# A minibinder against elongation factor 1-beta

A phenylalanine on a loop, flanked by leucines, is the most distinctive residue of this site on elongation factor 1-beta from Methanococcus maripaludis.

Target sequence: MATVIAKVKVMPTSPEVDKESLKATLKELVENNDAKCRGVSDEPLAFGLYTVFVMVEMEEKEGGMDPIEEAMNALENVESAEVVELSLV

Starting binder, 91 residues: SDFEIAREIIDLMFEIADQYGLPEEVKEKIEEVKEKLFENSETLEKIRDALITTLEALRMFKFQKKPSKAYAIKFLLDVIEFLKEVVDENQ

The predicted pose of the binder on its target:
Amino acid sequence: MATVIAKVKVMPTSPEVDKESLKATLKELVENNDAKCRGVSDEPLAFGLYTVFVMVEMEEKEGGMDPIEEAMNALENVESAEVVELSLV
Amino acid sequence: SDFEIAREIIDLMFEIADQYGLPEEVKEKIEEVKEKLFENSETLEKIRDALITTLEALRMFKFQKKPSKAYAIKFLLDVIEFLKEVVDENQ
Repeated sequence: MATVIAKVKVMPTSPEVDKESLKATLKELVENNDAKCRGVSDEPLAFGLYTVFVMVEMEEKEGGMDPIEEAMNALENVESAEVVELSLV
Repeated sequence: SDFEIAREIIDLMFEIADQYGLPEEVKEKIEEVKEKLFENSETLEKIRDALITTLEALRMFKFQKKPSKAYAIKFLLDVIEFLKEVVDENQ
């Protein structure tokens, strides 16, 4: 049984969304969905715009990251959440 | 081309101004930046990286759809000031 490491790119609905609050919410979401949050970082672009990256560790299983990705996309302050890297360890 | 990047920047700034119903003063400032950007191709080449970053930011801002009108004003004024400074520093 392999460990899956996923990098999720998260875009807030607005630059006005508090980045530290969003990061905390995403960490809790991952941990409440049978996975470990290996880290949450933000990446500034310019003019106050930013994205958030969430590193997710979980056991390989049917459905993979789909439940977490769906849960993230359902959050009020998330415009989009998308797995951008996926690897087996 | 660098002129095509500058044109898209200006087009997006006007589109955002229209989308949020921003004051005419903001549109006048966009026209001033437009004139500065289109004056000199050598200047555009020198500031190409700044133009690319600005274009990415404008595209992301337009995608997000939920920023407030007050933030859109601040954002466009910040972009305007940045572009004026970058052009002035490289002419």

The binder meets that residue, Phe47, with helices 3 and 4, while the loop between them lies along the target from Met11 to Glu16. Each variant alters the best design so far. The structures and binding effects, however plausible, are computed and have not been measured.

Variant 1. Changing Asp2 to Asn and Lys65 to Arg is strongly disfavored by the calculation. Position 2 makes no lasting contact either way. Lys65 only grazes target Thr13 and Glu79, whereas Arg65 forms a salt bridge with Glu79. Binder Phe61 loses its contact with target Pro15, but the contacts do not readily explain so large a setback.

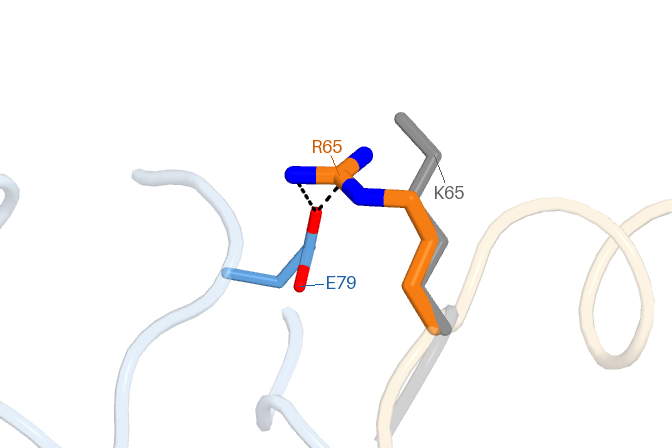
Lys65 to Arg beside target Glu79, with the old side chain gray, the new one orange and the target blue. Only one of the repeated predictions is pictured each time, with dashes for its possible hydrogen bonds; a bond that most other predictions lack is treated as absent in the text.

Variant 2. Gln64 to Met with Lys66 to Ala gives a better predicted binder, and both changes are kept. Met64 gives up glutamine's contact with target Met11 and its hydrogen bond to the Pro12 backbone, but lies along Pro12 to Pro15. Ala66 retains the backbone hydrogen bond with target Thr13. A flexible nonpolar side chain may suit this stretch, though either change could be responsible.

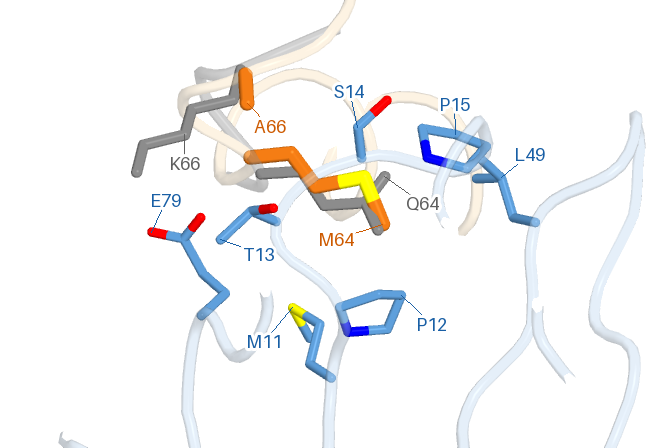
Gln64 to Met and Lys66 to Ala, with target Met11 through Pro15, Leu49 and Glu79.

Variant 3. Ala66 to Leu with Asp78 to Pro comes out far behind in the prediction. The binder can no longer be placed reliably, so its new contacts are unknown. Beforehand, Ala66 rests against target Thr13 and Asp78 only brushes Phe47. Proline may disrupt helix 4, or leucine may fit the loop poorly.

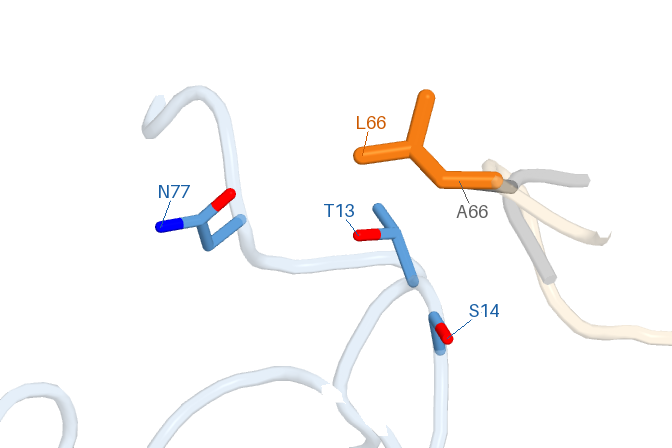
Ala66 to Leu, overlaid on the earlier pose, near target Thr13, Ser14 and Asn77.

Variant 4. Changing Met64 to Arg and Phe75 to Met is expected to hurt greatly. No dependable binding arrangement emerges. The pair puts a charge where methionine lies along target Pro12 to Pro15 and removes a ring from against Phe47 and Leu49, plausibly disturbing both patches.

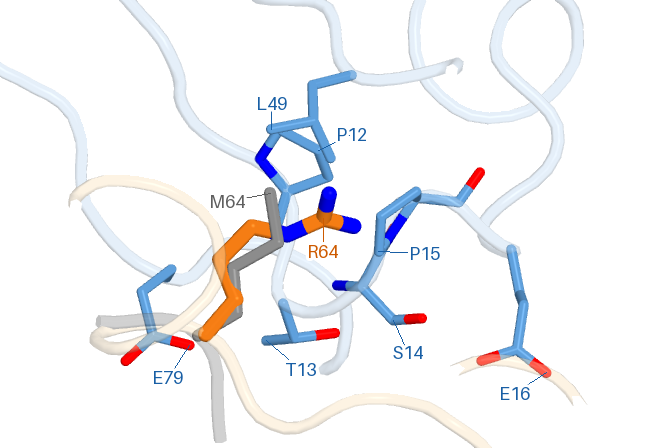
Met64 to Arg, overlaid on the earlier pose, near target Pro12 through Glu16.

Variant 5. With Met64 to Phe and Lys65 to Glu, the modelled interface deteriorates sharply. Phe64 reaches target Met11 but leaves Thr13 and Ser14. In the best design so far, Lys65 forms a salt bridge with target Glu79; Glu65 has no stable contact, probably because like charges repel. Hydrogen bonds from binder Ala66 and Tyr71 to the target backbone also disappear.

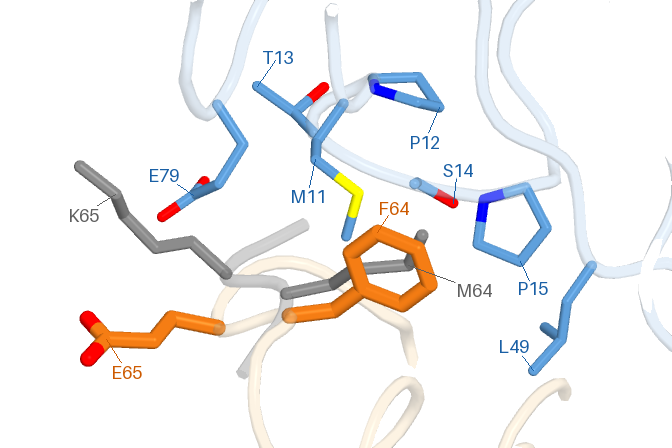
Met64 to Phe and Lys65 to Glu, with target Met11 through Pro15, Leu49 and Glu79.

Variant 6. Ala57 to Val with Pro67 to Leu makes a much poorer predicted binder. Its placement on the target is uncertain. Ala57 sits against target Leu45 and Phe47, where a branched side chain may not fit. Pro67 lies on target Ser14 and Pro15, and replacing it may loosen the binder's loop.

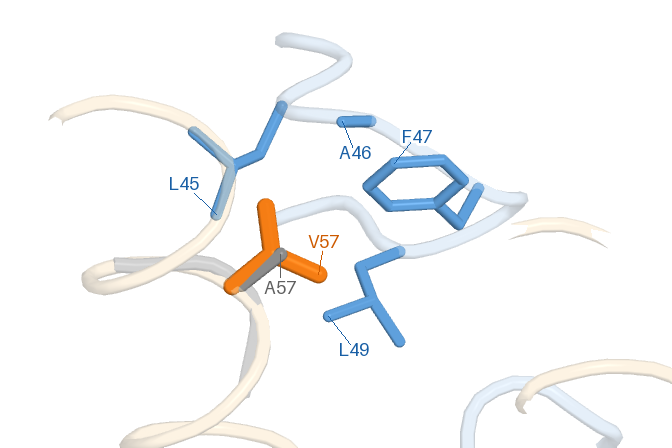
Ala57 to Val, overlaid on the earlier pose, near target Leu45, Ala46, Phe47 and Leu49.

Variant 7. Phe63 to Lys with Ala66 to Asp is heavily disfavored by the calculation. The model finds no convincing complex. The ring that touches target Met11 and Glu79 is removed, and an acid replaces the alanine against Thr13. Aspartate may be unwelcome on this acidic surface, but the two effects are not separated.

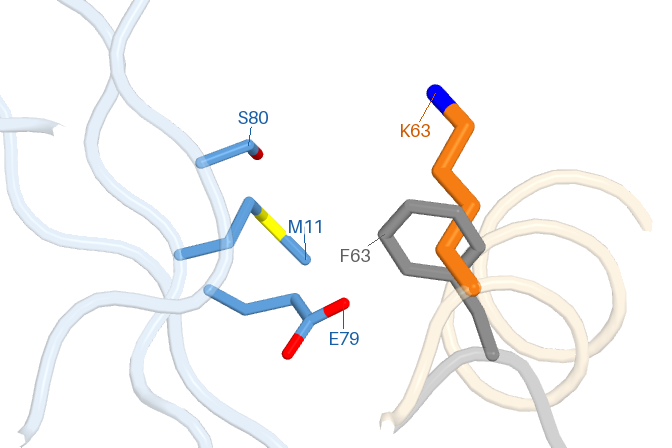
Phe63 to Lys, with target Met11, Glu79 and Ser80.

Variant 8. Lys65 to Arg with Ala70 to Glu comes out ahead in the prediction, and both are carried forward. Arg65 keeps lysine's interactions with target Glu79, touches Thr13 and adds hydrogen bonds to the backbone of Glu76 and Val78. Binder Met64 gains target Met11, while position 70 makes no lasting contact. Arginine's several hydrogen bond donors may suit this site. It lacks those backbone bonds in variant 1, so any benefit seems to depend on the surrounding sequence.

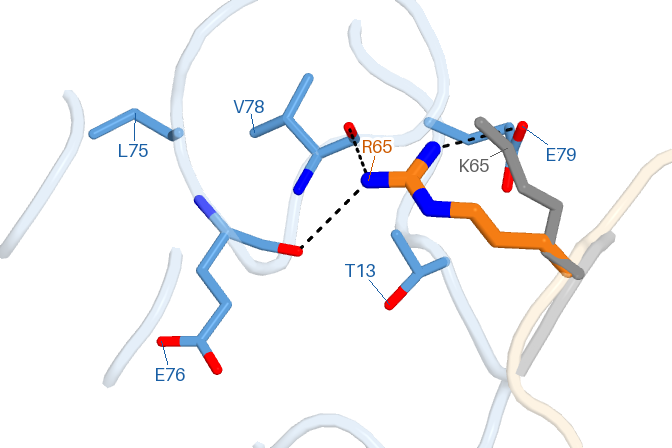
Lys65 to Arg, with target Thr13, Leu75, Glu76, Val78 and Glu79.

Variant 9. Changing Glu56 to Trp and Met64 to Ser is expected to hurt badly. No reliable docked structure results. Serine is probably too short to replace methionine along target Met11 to Pro15, and tryptophan adds considerable bulk where Glu56 only skims target Leu45.

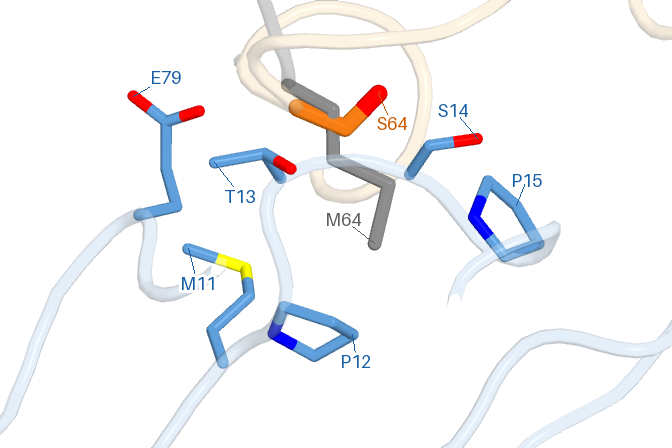
Met64 to Ser, overlaid on the earlier pose, near target Met11 through Pro15 and Glu79.

Variant 10. With Phe3 to Val and Phe63 to Lys, the modelled interface improves, and this becomes the best design so far. Neither residue at position 3 engages the target steadily. Lys63 stays against target Met11 but loses the ring's contact with Glu79 and forms no salt bridge, so the contacts leave the gain unexplained. Lysine's acceptability here casts suspicion on Asp66 in variant 7, although the backgrounds differ.

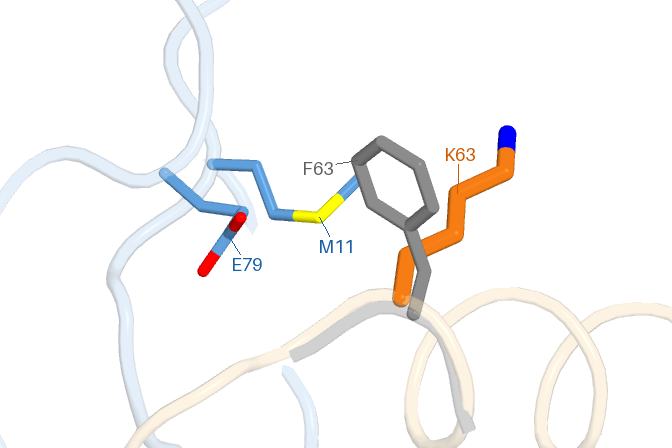
Phe63 to Lys, with target Met11 and Glu79.

Variant 11. Phe61 to His with Phe75 to Asn gives a far poorer predicted binder. The model cannot settle on how it docks. Both phenylalanines touch target Leu49, with Phe61 also on Pro15 and Phe75 on Phe47. More polar replacements presumably cover this hydrophobic surface less well.

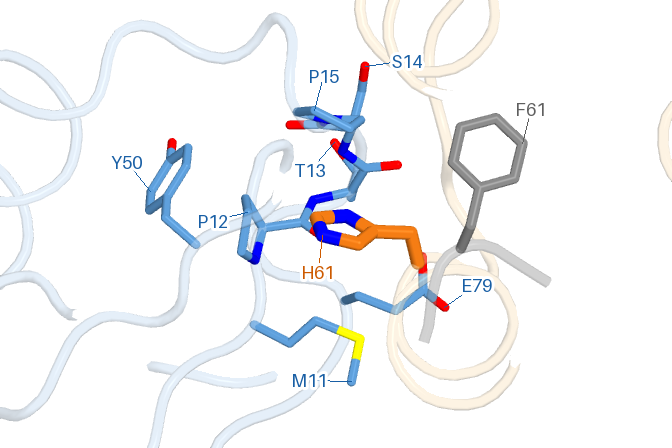
Phe61 to His, overlaid on the earlier pose, near target Met11 through Pro15, Tyr50 and Glu79.

Variant 12. Glu56 to Asp with Arg65 to Glu falls far behind in the prediction. The shorter Asp56 scarcely reaches target Leu45. Glu65 keeps a backbone hydrogen bond with target Thr13 but loses arginine's links to Glu76, Val78 and Glu79. Binder Ala66 and Phe61 also let go of Thr13 and Pro15, respectively. As in variant 5, charge repulsion is a likely cause.

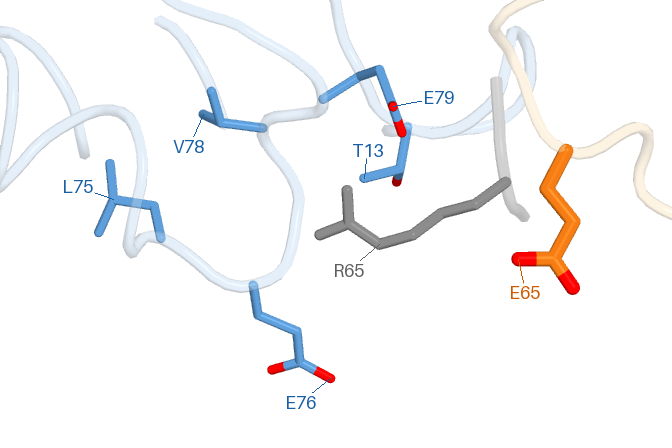
Arg65 to Glu, with target Thr13, Leu75, Glu76, Val78 and Glu79.

Variant 13. With Lys63 to Ala and Phe75 to Tyr, the modelled interface deteriorates severely. Ala63 hardly reaches target Met11, where lysine's longer chain rests. Tyr75 keeps the contacts with target Phe47 and Leu49, but binder Tyr71 loses its hydrogen bond to the Phe47 backbone. Either the lost packing or the added hydroxyl could be at fault.

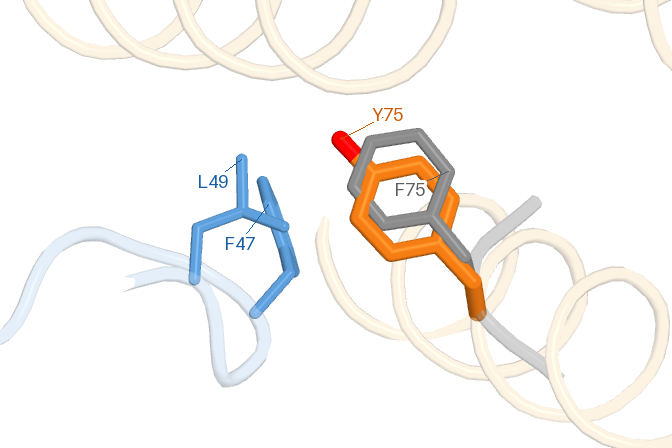
Phe75 to Tyr, with target Phe47 and Leu49.

Variant 14. Met60 to Leu with Phe75 to Leu comes out about level in the prediction and is not kept. Position 60 trades target Leu49 for Leu45 while holding Met11 and Thr51, and Leu75 retains only Phe47. Binder Met64 now reaches Leu49 and Ala57 reaches Leu45, so the nonpolar contacts seem simply to be redistributed.

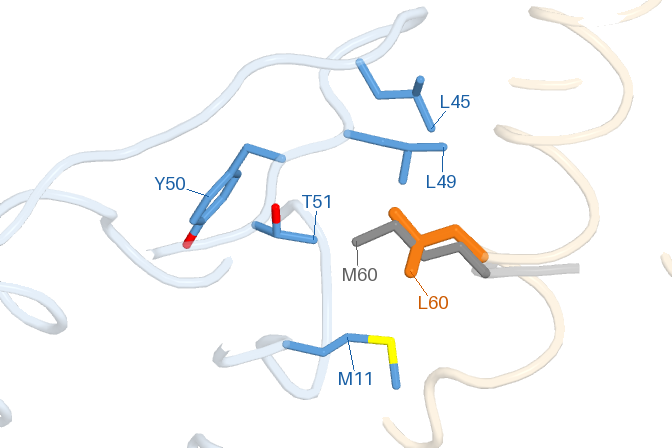
Met60 to Leu, with target Met11, Leu45, Leu49, Tyr50 and Thr51.

Variant 15. Changing Arg65 to Lys and Tyr71 to Ala is disfavored by the calculation. Lys65 still touches target Thr13 and Glu79, but lacks the salt bridge and the hydrogen bonds to Thr13, Glu76 and Val78. Ala71 keeps target Glu16 while losing tyrosine's contact with Pro15 and its bond to the Phe47 backbone. Both losses may contribute.

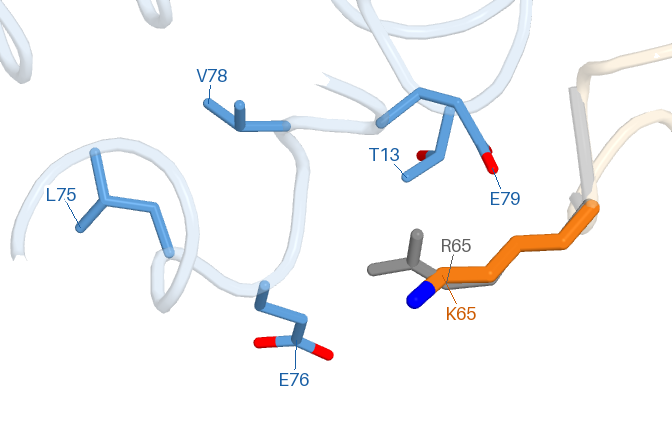
Arg65 to Lys, with target Thr13, Leu75, Glu76, Val78 and Glu79.

Variant 16. Glu56 to Asp with Phe82 to Tyr is expected to make little difference, and neither is adopted. Asp56 has only glancing contact with target Leu45, where glutamate packs, and Tyr82 meets Phe47 as phenylalanine does. This tolerance suggests that Glu65 is the main liability in variant 12.

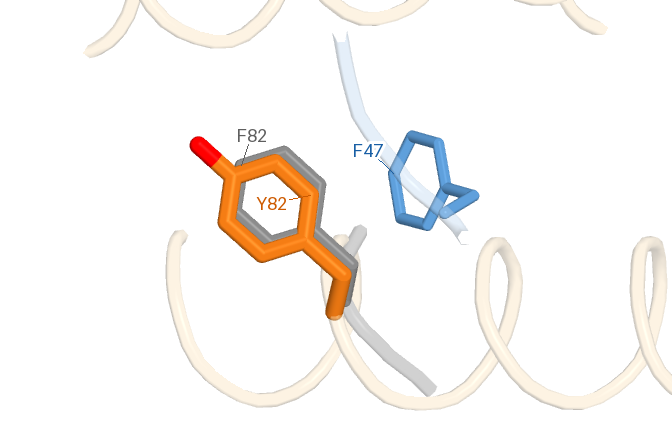
Phe82 to Tyr, with target Phe47.

The best design overall is variant 10, a far better predicted binder than the start, with a confidently modelled interface. It carries Phe3 to Val, Phe63 to Lys, Gln64 to Met, Lys65 to Arg, Lys66 to Ala and Ala70 to Glu.

Final sequence: SDVEIAREIIDLMFEIADQYGLPEEVKEKIEEVKEKLFENSETLEKIRDALITTLEALRMFKKMRAPSKEYAIKFLLDVIEFLKEVVDENQ

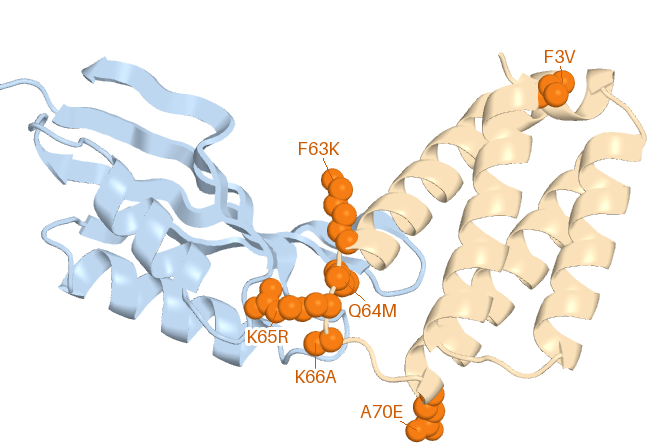
The final complex, with the target pale blue, the binder pale orange and side chains that differ from the start as orange spheres.

For this target, the predictions favor nonpolar cover over Phe47, Leu49 and Met11, supplied by binder Ala57, Met60, Phe61, Phe75, Val79 and Phe82. Leucines at 60 and 75 together appear tolerated, as does tyrosine at 82. Along target Met11 to Glu16, they favor a long side chain at binder position 63, methionine at 64, alanine at 66 and proline at 67, with Ser68 hydrogen bonding to target Glu16 and Tyr71 to the Phe47 backbone. Within that loop, arginine is preferred at 65, where it reaches both target Glu79 and the neighboring backbone.

The clearest thing to avoid is an acid at binder position 65. Variants with an acid or leucine at 66, serine, arginine or phenylalanine at 64, more polar residues at 61 and 75, extra bulk at 57 or proline within helix 4 are also predicted to fare poorly. Every change comes paired with another, so these single-position preferences remain inferences.